# Designing a minibinder against a CYTH domain-containing protein

The target is a CYTH domain-containing protein, and the sequence used here may be a single domain of it.

Target sequence: MEIERKFLVRKLPNLAGIRKVVYERYYLYKGNGIEIRIQKKMNRYEFERKIETTHLSRETQKFEITKQEFEFLKGQASEALVRDSYLISENPEVSIKIYHGRFEGLMRAEVEFKTEEEAEKFSAPEWFGSEISNSSLGRDSKLIDLTDEEFATELKVAV

The site spans several strands, which supply Leu28, Tyr29, Ile34, Ile36, Phe47 and Phe63, and a helix carrying Glu69, Phe72, Leu73 and Gln76. The binder is a 68-residue minibinder that meets this largely hydrophobic surface with its first and third helices.

Starting design: NEADEIKEIIVRIGERFVEDADDDSKARFRERLQDILEDLDEQFERGASATEFIKEFIQAIVEVALRQ

This is the structural model for those sequences.
């Protein structure tokens, strides 16, 4: 069970020395509160299913697949969504996602909590921007459906 | 051959997916998967592509997930 709040990054912190994890993500299905996706995470390939449980939480099933299985499934997938992920702190877990390709310019901070109470009490640091937990910028499955014009508009409005 | 390779991929991923499901969900998924596999042999003889089987396989996964 994942409980998260998501924000734009107003001022990027120093990432020197923090491990960069590169993701290349593809969607196979989205609908009815269900997402099925595959991804290359560095040198590993994963299959993932998410089911929405509340507006802030989802159940996730994820397992490793082979490169051959990944390439087979990719033939029916969406376009690629490429992002870098940096884990910058724990308790609460804070990670920064930096997007590339046609989503260049999006930098997202994701905060994962153990409880909804912790999520409600969380006070964002000054270097976070607007909260985007419920916007198209806050969920990769919605982000990938935006046209380039819609993406530019969403990013400008959210500031 | 290509048909056998596709069957192996679908079976392996499908079994990993339902590994933790209850017995009824496993049985229904496996029955649906068997139908997909049987149809694959017939359609490959007619020159069908792998794309349609990916779609059917994903739909079978969705059907299990919707019962959750």
């Amino acid at each position: 069970m994942e409980i998260e709040r998501k924000f734009l990054v107003r001022k990027l912190p120093n990432l020197a020395g923090i491990r960069k994890v590169v993701y290349e993500r593809y969607y196979l299905y989205k609908g009815n509160g269900i997402e099925i996706r595959i991804q290359k995470k560095m040198n590993r390939y994963e299959f993932e299913r998410k089911i929405e449980t509340t507006h802030l939480s989802r159940e996730t099933q994820k397992f490793e697949i082979t490169k051959q299985e990944f390439e087979f499934l990719k033939g029916q997938a969406s376009e690629a969504l490429v992002r870098d992920s940096y884990l910058i702190s724990e308790n609460p877990e804070v990670s920064i996602k930096i997007y590339h390709g046609r989503f260049e310019g999006l930098m997202r901070a994701e905060v994962e909590f153990k409880t909804e109470e912790e999520a409600e009490k969380f006070s964002a640091p000054e270097w976070f921007g607007s909260e985007i937990s419920n916007s198209s910028l806050g969920r990769d499955s919605k982000l990938i459906d935006l046209t380039d014009e819609e993406f530019a508009t969403e990013l400008k409005v959210a500031v | 051959n290509e048909a056998d390779e596709i069957k192996e991929i679908i079976v392996r991923i499908g079994e990993r997916f339902v590994e933790d499901a209850d017995d009824d969900s496993k049985a229904r998924f496996r029955e649906r998967l068997q139908d997909i596999l049987e149809d694959l042999d017939e359609q490959f003889e007619r020159g069908a592509s792998a794309t349609e089987f990916i779609k059917e396989f994903i739909q079978a996964i969705v059907e299990v997930a919707l019962r959750q």

All structures and binding outcomes described here are computed rather than measured. Each round makes one or two substitutions in the incumbent, the best design so far, and is judged against it.

Round 1. Ile13→Trp in helix 1 is paired with Thr51→Leu in helix 3. The isoleucine sits among the target's Phe47, Phe63, Glu69 and Leu73, while the threonine rests on Gln76. Predicted binding is far weaker. Both replacements keep those partners, and the tryptophan adds target Ile65 and a hydrogen bond to Glu69. Its bulk may strain the fit, although the two substitutions cannot be judged separately.

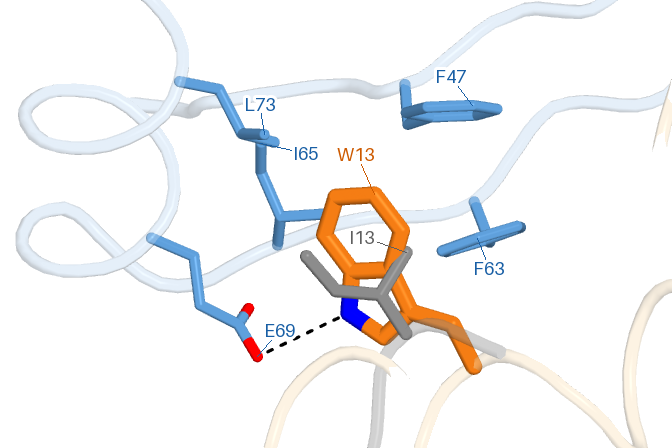
Ile13→Trp, with the old side chain gray, the new one orange, and target Phe47, Phe63, Ile65, Glu69 and Leu73 blue. Only one of the repeated predictions is pictured each time, with dashes for its possible hydrogen bonds; some don't hold up in repeat predictions, and the text doesn't count them.

Round 2. Val62→Phe enlarges a helix 3 residue that lies against target Tyr29. The substitution is expected to hurt badly. The variant cannot be placed on the target with confidence, so its contacts are unknown; a plausible explanation is that the ring needs more room than this position offers.

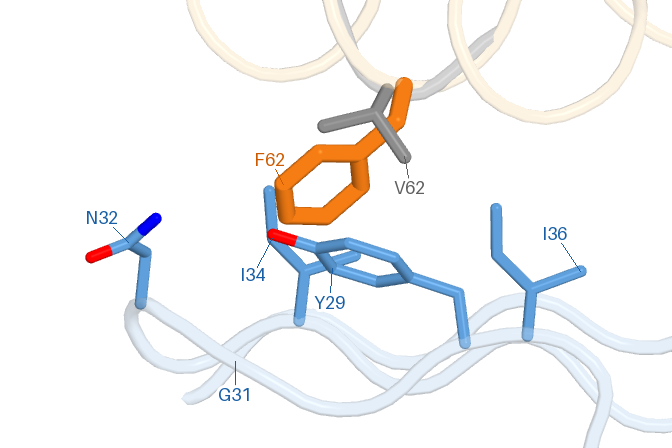
Val62→Phe laid onto the incumbent's pose, near target Tyr29, Ile34 and Ile36.

Round 3. Arg12→Ser replaces a helix 1 residue that forms a salt bridge with target Glu69. It is predicted to improve binding and is carried forward. Serine hydrogen-bonds to the same glutamate, and binder Ile58 gains contact with target Tyr29. A short side chain may keep the polar link while sacrificing less freedom of motion than arginine.

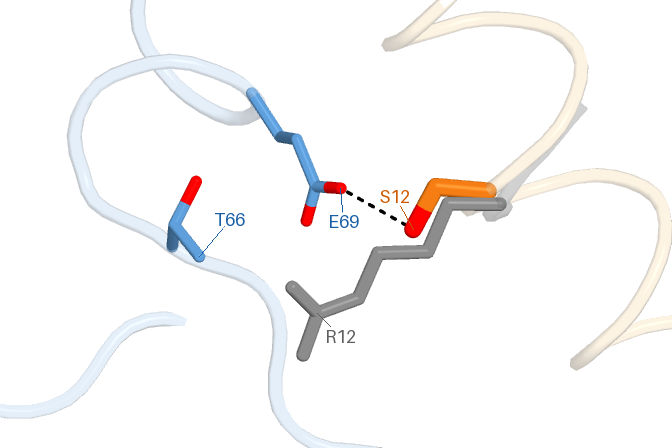
Arg12→Ser beside target Thr66 and Glu69.

Round 4. Ile13→Phe puts an aromatic ring where isoleucine meets target Phe47, Phe63, Glu69 and Leu73. The variant is far inferior by the score. The ring trades Glu69 for target Ile65, and despite gains elsewhere, binder Ile58, Ile61 and Ala65 all lose contacts. As with tryptophan, extra bulk here may disturb how helix 3 sits.

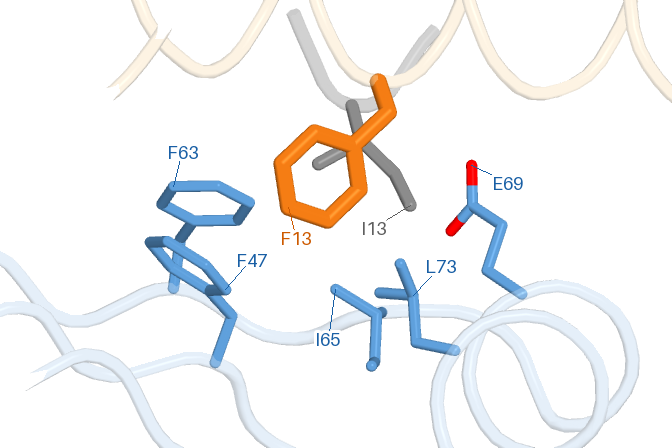
Ile13→Phe among target Phe47, Phe63, Ile65 and Leu73.

Round 5. Ile9→Met and Ile58→Trp alter both contacting helices. Binder Ile9 touches target Gln68, Glu69 and Phe72, and binder Ile58 touches target Leu28, Tyr29 and Ile36. Together the substitutions are predicted to impair binding severely. Methionine keeps the same partners, whereas tryptophan leaves Tyr29 and reaches target Phe47 and Leu73. The binder shifts position, perhaps pushed by the indole, though methionine may share the blame.

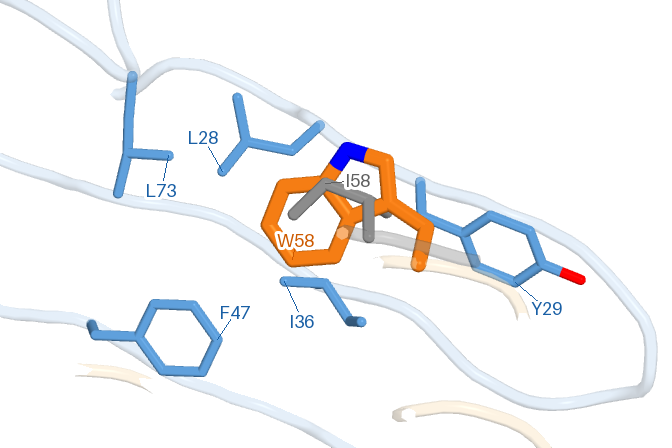
Ile58→Trp with target Leu28, Tyr29, Ile36, Phe47 and Leu73.

Round 6. Glu5→Arg in helix 1 and Ala50→Val in helix 3 change residues that only graze target Gln68 and Phe72, respectively. Predicted binding is about the same, and the incumbent stays. Arginine finds no lasting partner, while valine settles against Phe72. Both positions may be too peripheral to matter much, unless their effects cancel.

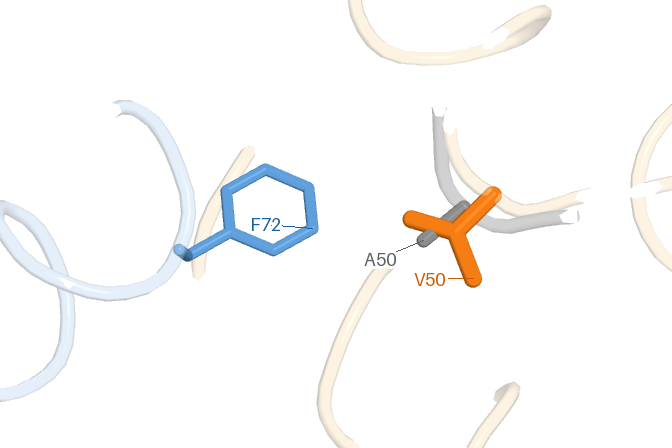
Ala50→Val next to target Phe72.

Round 7. Lys55→Asp reverses the charge of a helix 3 residue in marginal contact with target Gln76. Predicted binding is stronger, so Asp55 joins Ser12 in the incumbent. The aspartate lies against Gln76 and hydrogen-bonds to it, and binder Ile54 gains target Leu73. The shorter side chain probably holds its carboxylate at a good distance to accept a bond from the glutamine.

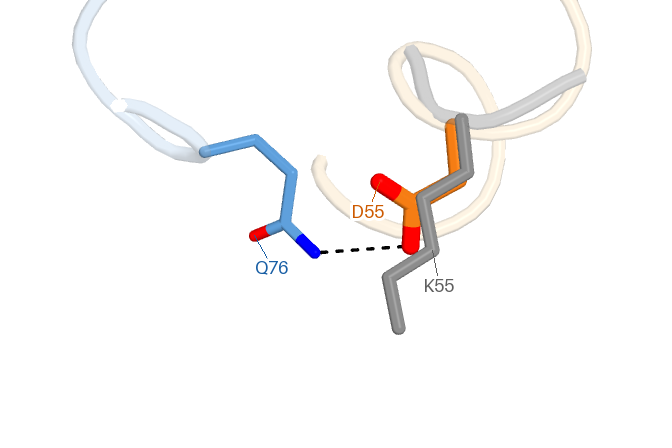
Lys55→Asp beside target Gln76.

Round 8. Gln59→Glu turns an amide into an acid at a helix 3 position that just brushes target Tyr29. The substitution is expected to make little difference and is not kept. Glutamate has no persistent target contact, which suggests that this position contributes little, although binder Phe17 does pick up target Arg49.

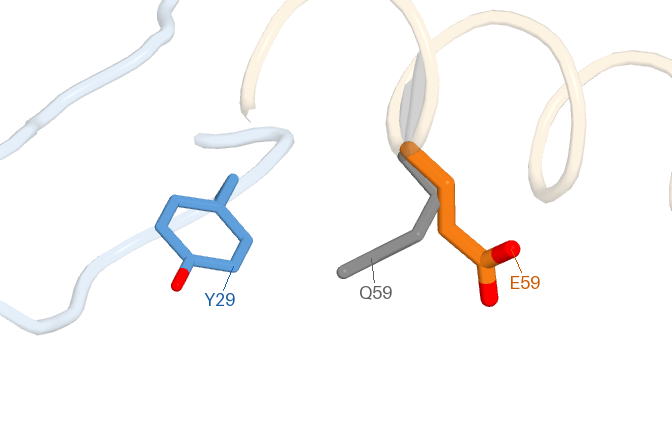
Gln59→Glu near target Tyr29.

Round 9. Ala65→Val adds bulk near the end of helix 3, where alanine meets target Ile34 and Ile51. The two designs are roughly level by the score, so alanine remains. Valine keeps both partners and also reaches target Arg49. There seems to be room for a small branched side chain, but little reward for it.

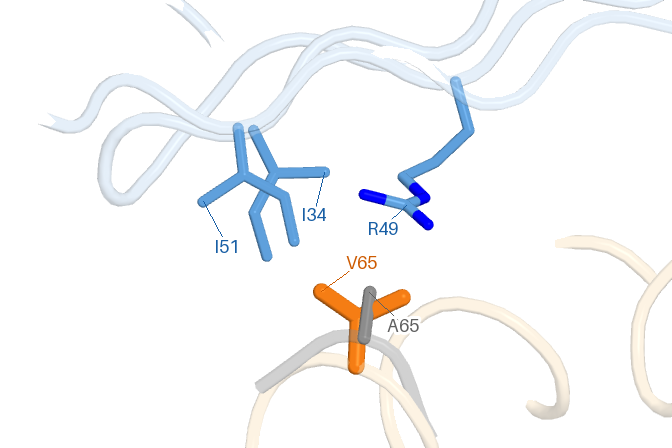
Ala65→Val with target Ile34, Arg49 and Ile51.

Round 10. Arg16→Tyr replaces a helix 1 arginine that lies on target Phe63, hydrogen-bonds to the Glu64 backbone and forms a salt bridge with Glu69. Predicted binding weakens sharply. Tyrosine retains Phe63 and makes a backbone hydrogen bond to target Gln61, but both of arginine's polar links disappear. Binder Ile9, Ile10 and Phe57 also lose contacts with the target helix. A neutral ring apparently cannot replace the charged guanidinium group.

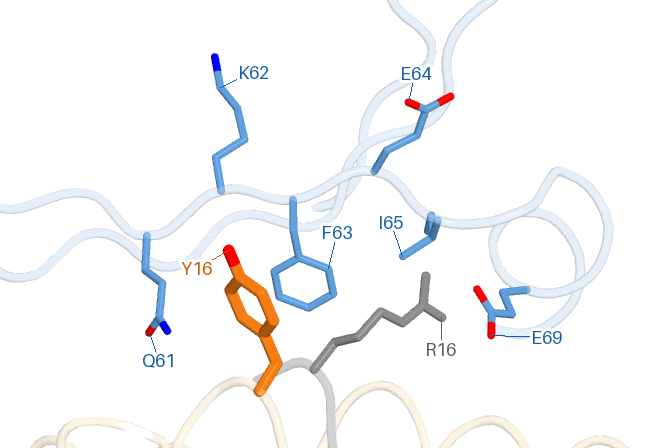
Arg16→Tyr near target Gln61, Phe63, Glu64 and Glu69.

Round 11. Val62→Ile adds a single carbon to the side chain resting on target Tyr29. This is expected to hurt, and valine is retained. Isoleucine still touches Tyr29, so the contacts do not explain the loss. Taken with the phenylalanine result, it suggests a tight limit on size.

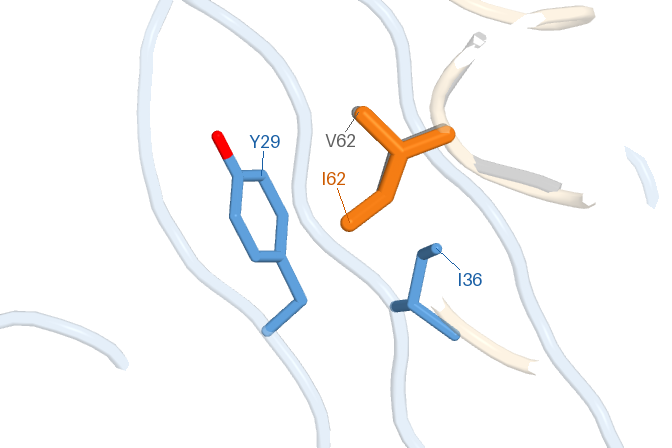
Val62→Ile beside target Tyr29 and Ile36.

Round 12. Ile13→Lys and Arg16→Trp come together in helix 1. The isoleucine contacts target Phe47, Phe63, Glu69 and Leu73, and the arginine engages Phe63, Glu64 and Glu69. By the score, the variant is greatly inferior. No reliable binding pose emerges. Burying a charge among hydrophobic residues and removing the arginine's salt bridge could each be costly, but their shares are unknown.

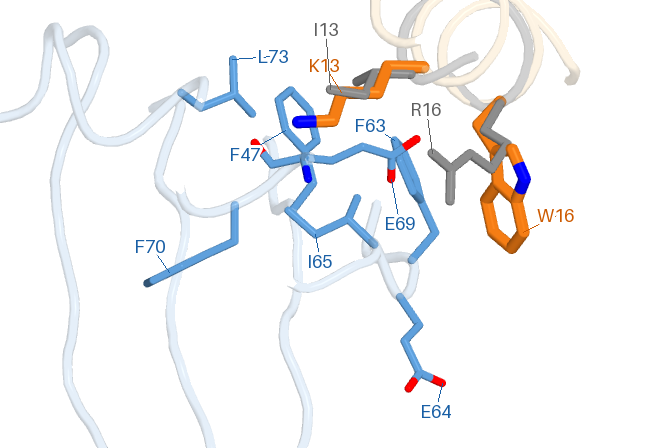
Ile13→Lys and Arg16→Trp laid onto the incumbent's pose, near target Phe47, Phe63, Glu64, Glu69 and Leu73.

Round 13. Ile54→Val trims a helix 3 residue that touches target Phe72, Leu73, Gly75 and Gln76. Predicted binding is essentially unchanged, and the incumbent keeps its isoleucine. Valine gives up only Gly75, so the smaller branched side chain seems to preserve the packing that matters.

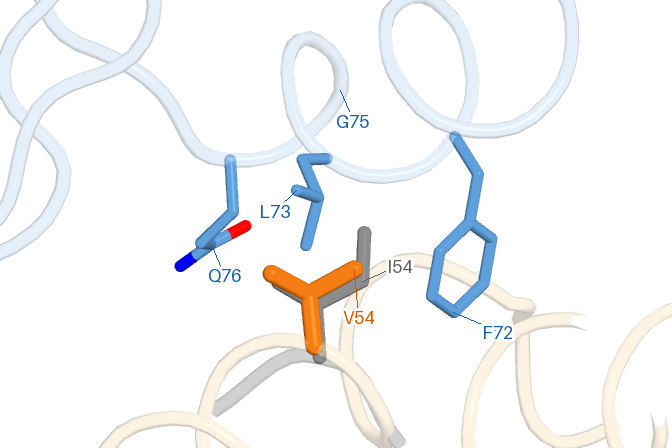
Ile54→Val against target Phe72, Leu73, Gly75 and Gln76.

Round 14. Leu66→Ala removes most of a side chain at the end of helix 3, where it meets target Asn32 and Ile34. It is expected neither to help nor to hurt appreciably and is not adopted. Alanine only skims Ile34, while binder Ala65 gains target Arg49. The leucine's packing appears largely dispensable.

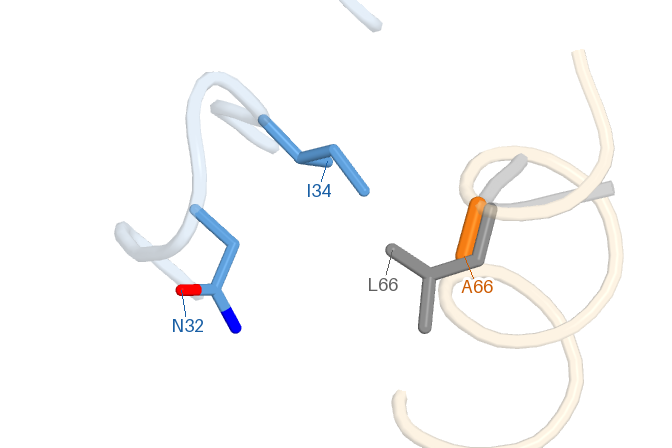
Leu66→Ala near target Asn32 and Ile34.

Round 15. Arg16→Asp reverses the charge of the residue linked to target Phe63, Glu69 and the Glu64 backbone. It is predicted to impair binding greatly. Aspartate keeps only Phe63, and binder Ile9, Ile10 and Phe57 lose the same contacts as in round 10. Repulsion from Glu69 may contribute, but since neutral tyrosine also fares badly, the missing polar links are the likelier common cause.

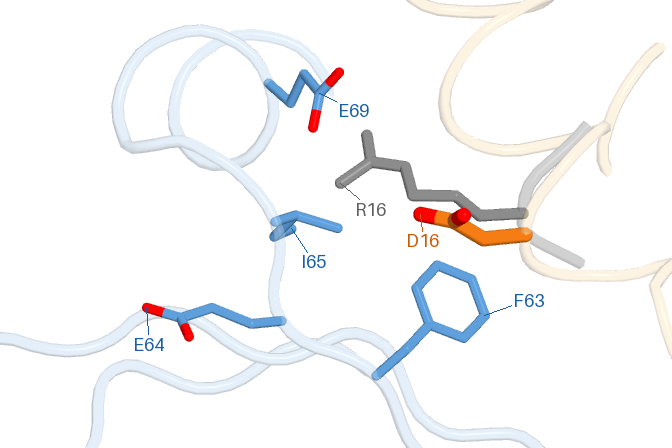
Arg16→Asp with target Phe63, Glu64 and Glu69.

Round 16. Ile58→Tyr introduces a phenol ring in the middle of helix 3, where the incumbent's isoleucine rests on target Leu28. Predicted binding is much weaker. Tyrosine reaches no new partner, and binder Ile9, Ile10 and Ile54 lose contacts along the target helix, although binder Arg16 gains target Ile65. As the tryptophan variant also suggests, a large ring here may unsettle the wider interface.

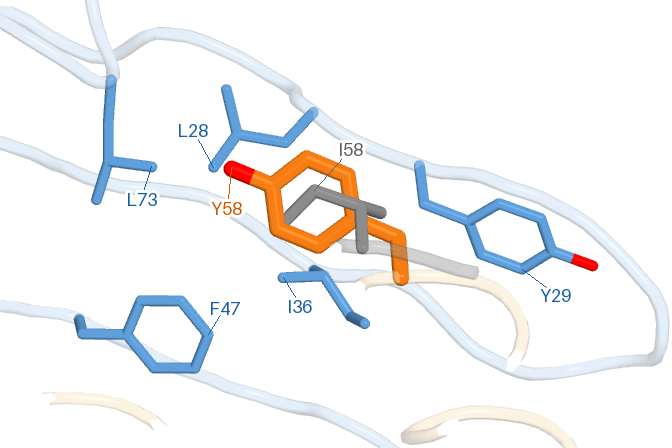
Ile58→Tyr among target Leu28, Tyr29, Ile36 and Phe47.

Round 17. Phe17→Asn places a small polar side chain in helix 1, where phenylalanine lies against target Gln61 and Phe63 and makes a backbone hydrogen bond to Gln61. The substitution is expected to hurt considerably. Asparagine keeps Phe63 and hydrogen-bonds to target Arg49 but loses Gln61 altogether. The new bond probably cannot make up for the ring's broad surface and the lost backbone link.

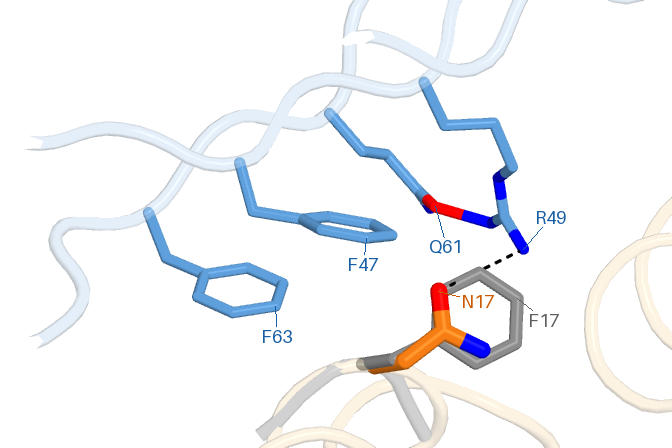
Phe17→Asn beside target Arg49, Gln61 and Phe63.

Round 18. Ile10→Phe and Phe17→Tyr change two helix 1 residues, the first touching target Phe72 and the second target Gln61 and Phe63. The variant is superior by the score and becomes the incumbent. Binder Phe10 stays on Phe72, and Tyr17 keeps its partners and backbone hydrogen bond while adding target Arg49. Binder Phe57 and Ile61 lose contact with target Leu73 and Phe47, respectively. Ring-to-ring packing at position 10 or tyrosine's longer reach could explain the gain, but neither is tested alone.

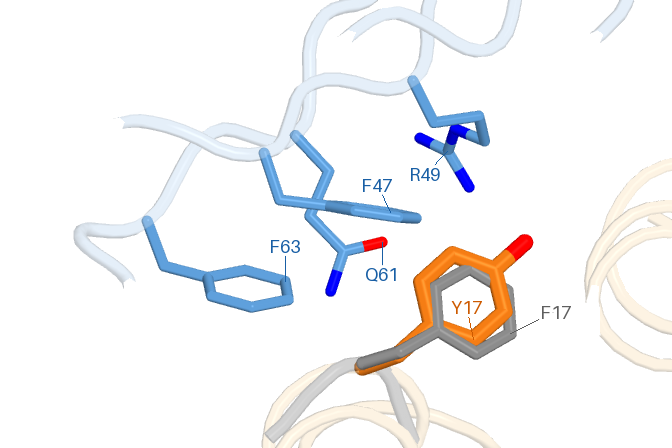
Phe17→Tyr beside target Arg49, Gln61 and Phe63.

The best design overall carries Ile10→Phe, Arg12→Ser, Phe17→Tyr and Lys55→Asp. Its predicted binding is far stronger than that of the starting design, and its interface is modelled with confidence.

Final design: NEADEIKEIFVSIGERYVEDADDDSKARFRERLQDILEDLDEQFERGASATEFIDEFIQAIVEVALRQ

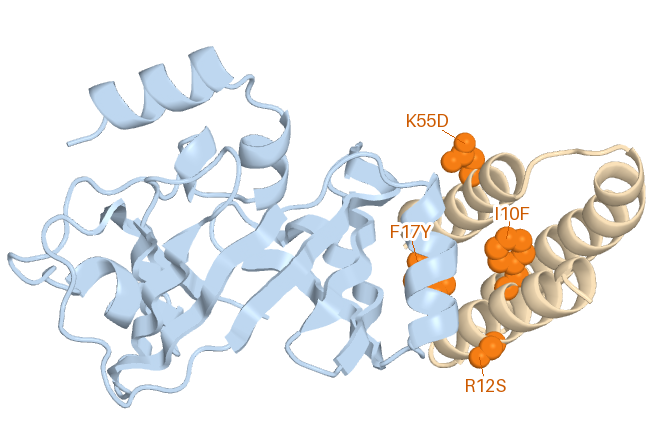
The final complex, with the target pale blue, the binder pale orange and the side chains that differ from the start as orange spheres.

Against this target, the predictions favor a core of modest, branched hydrophobic side chains: binder Ile13 among target Phe47, Phe63 and Leu73, binder Ile58 on target Leu28, and binder Val62 on target Tyr29. Aromatic rings are favored at binder position 17, beside target Gln61 and Phe63, and possibly at position 10, against target Phe72. The preferred polar residues are Arg16, which links to target Glu69 and the Glu64 backbone, and the short Ser12 and Asp55, which hydrogen-bond to target Glu69 and Gln76, respectively.

Binder positions 5, 50, 54, 59, 65 and 66 tolerate the substitutions tried, with no clear predicted gain. The predictions argue against aromatic bulk at positions 13 and 58, enlarging Val62, replacing Arg16, or exchanging the ring at position 17 for a small polar group. A charge at position 13 is probably also best avoided, though it is tested only alongside another substitution.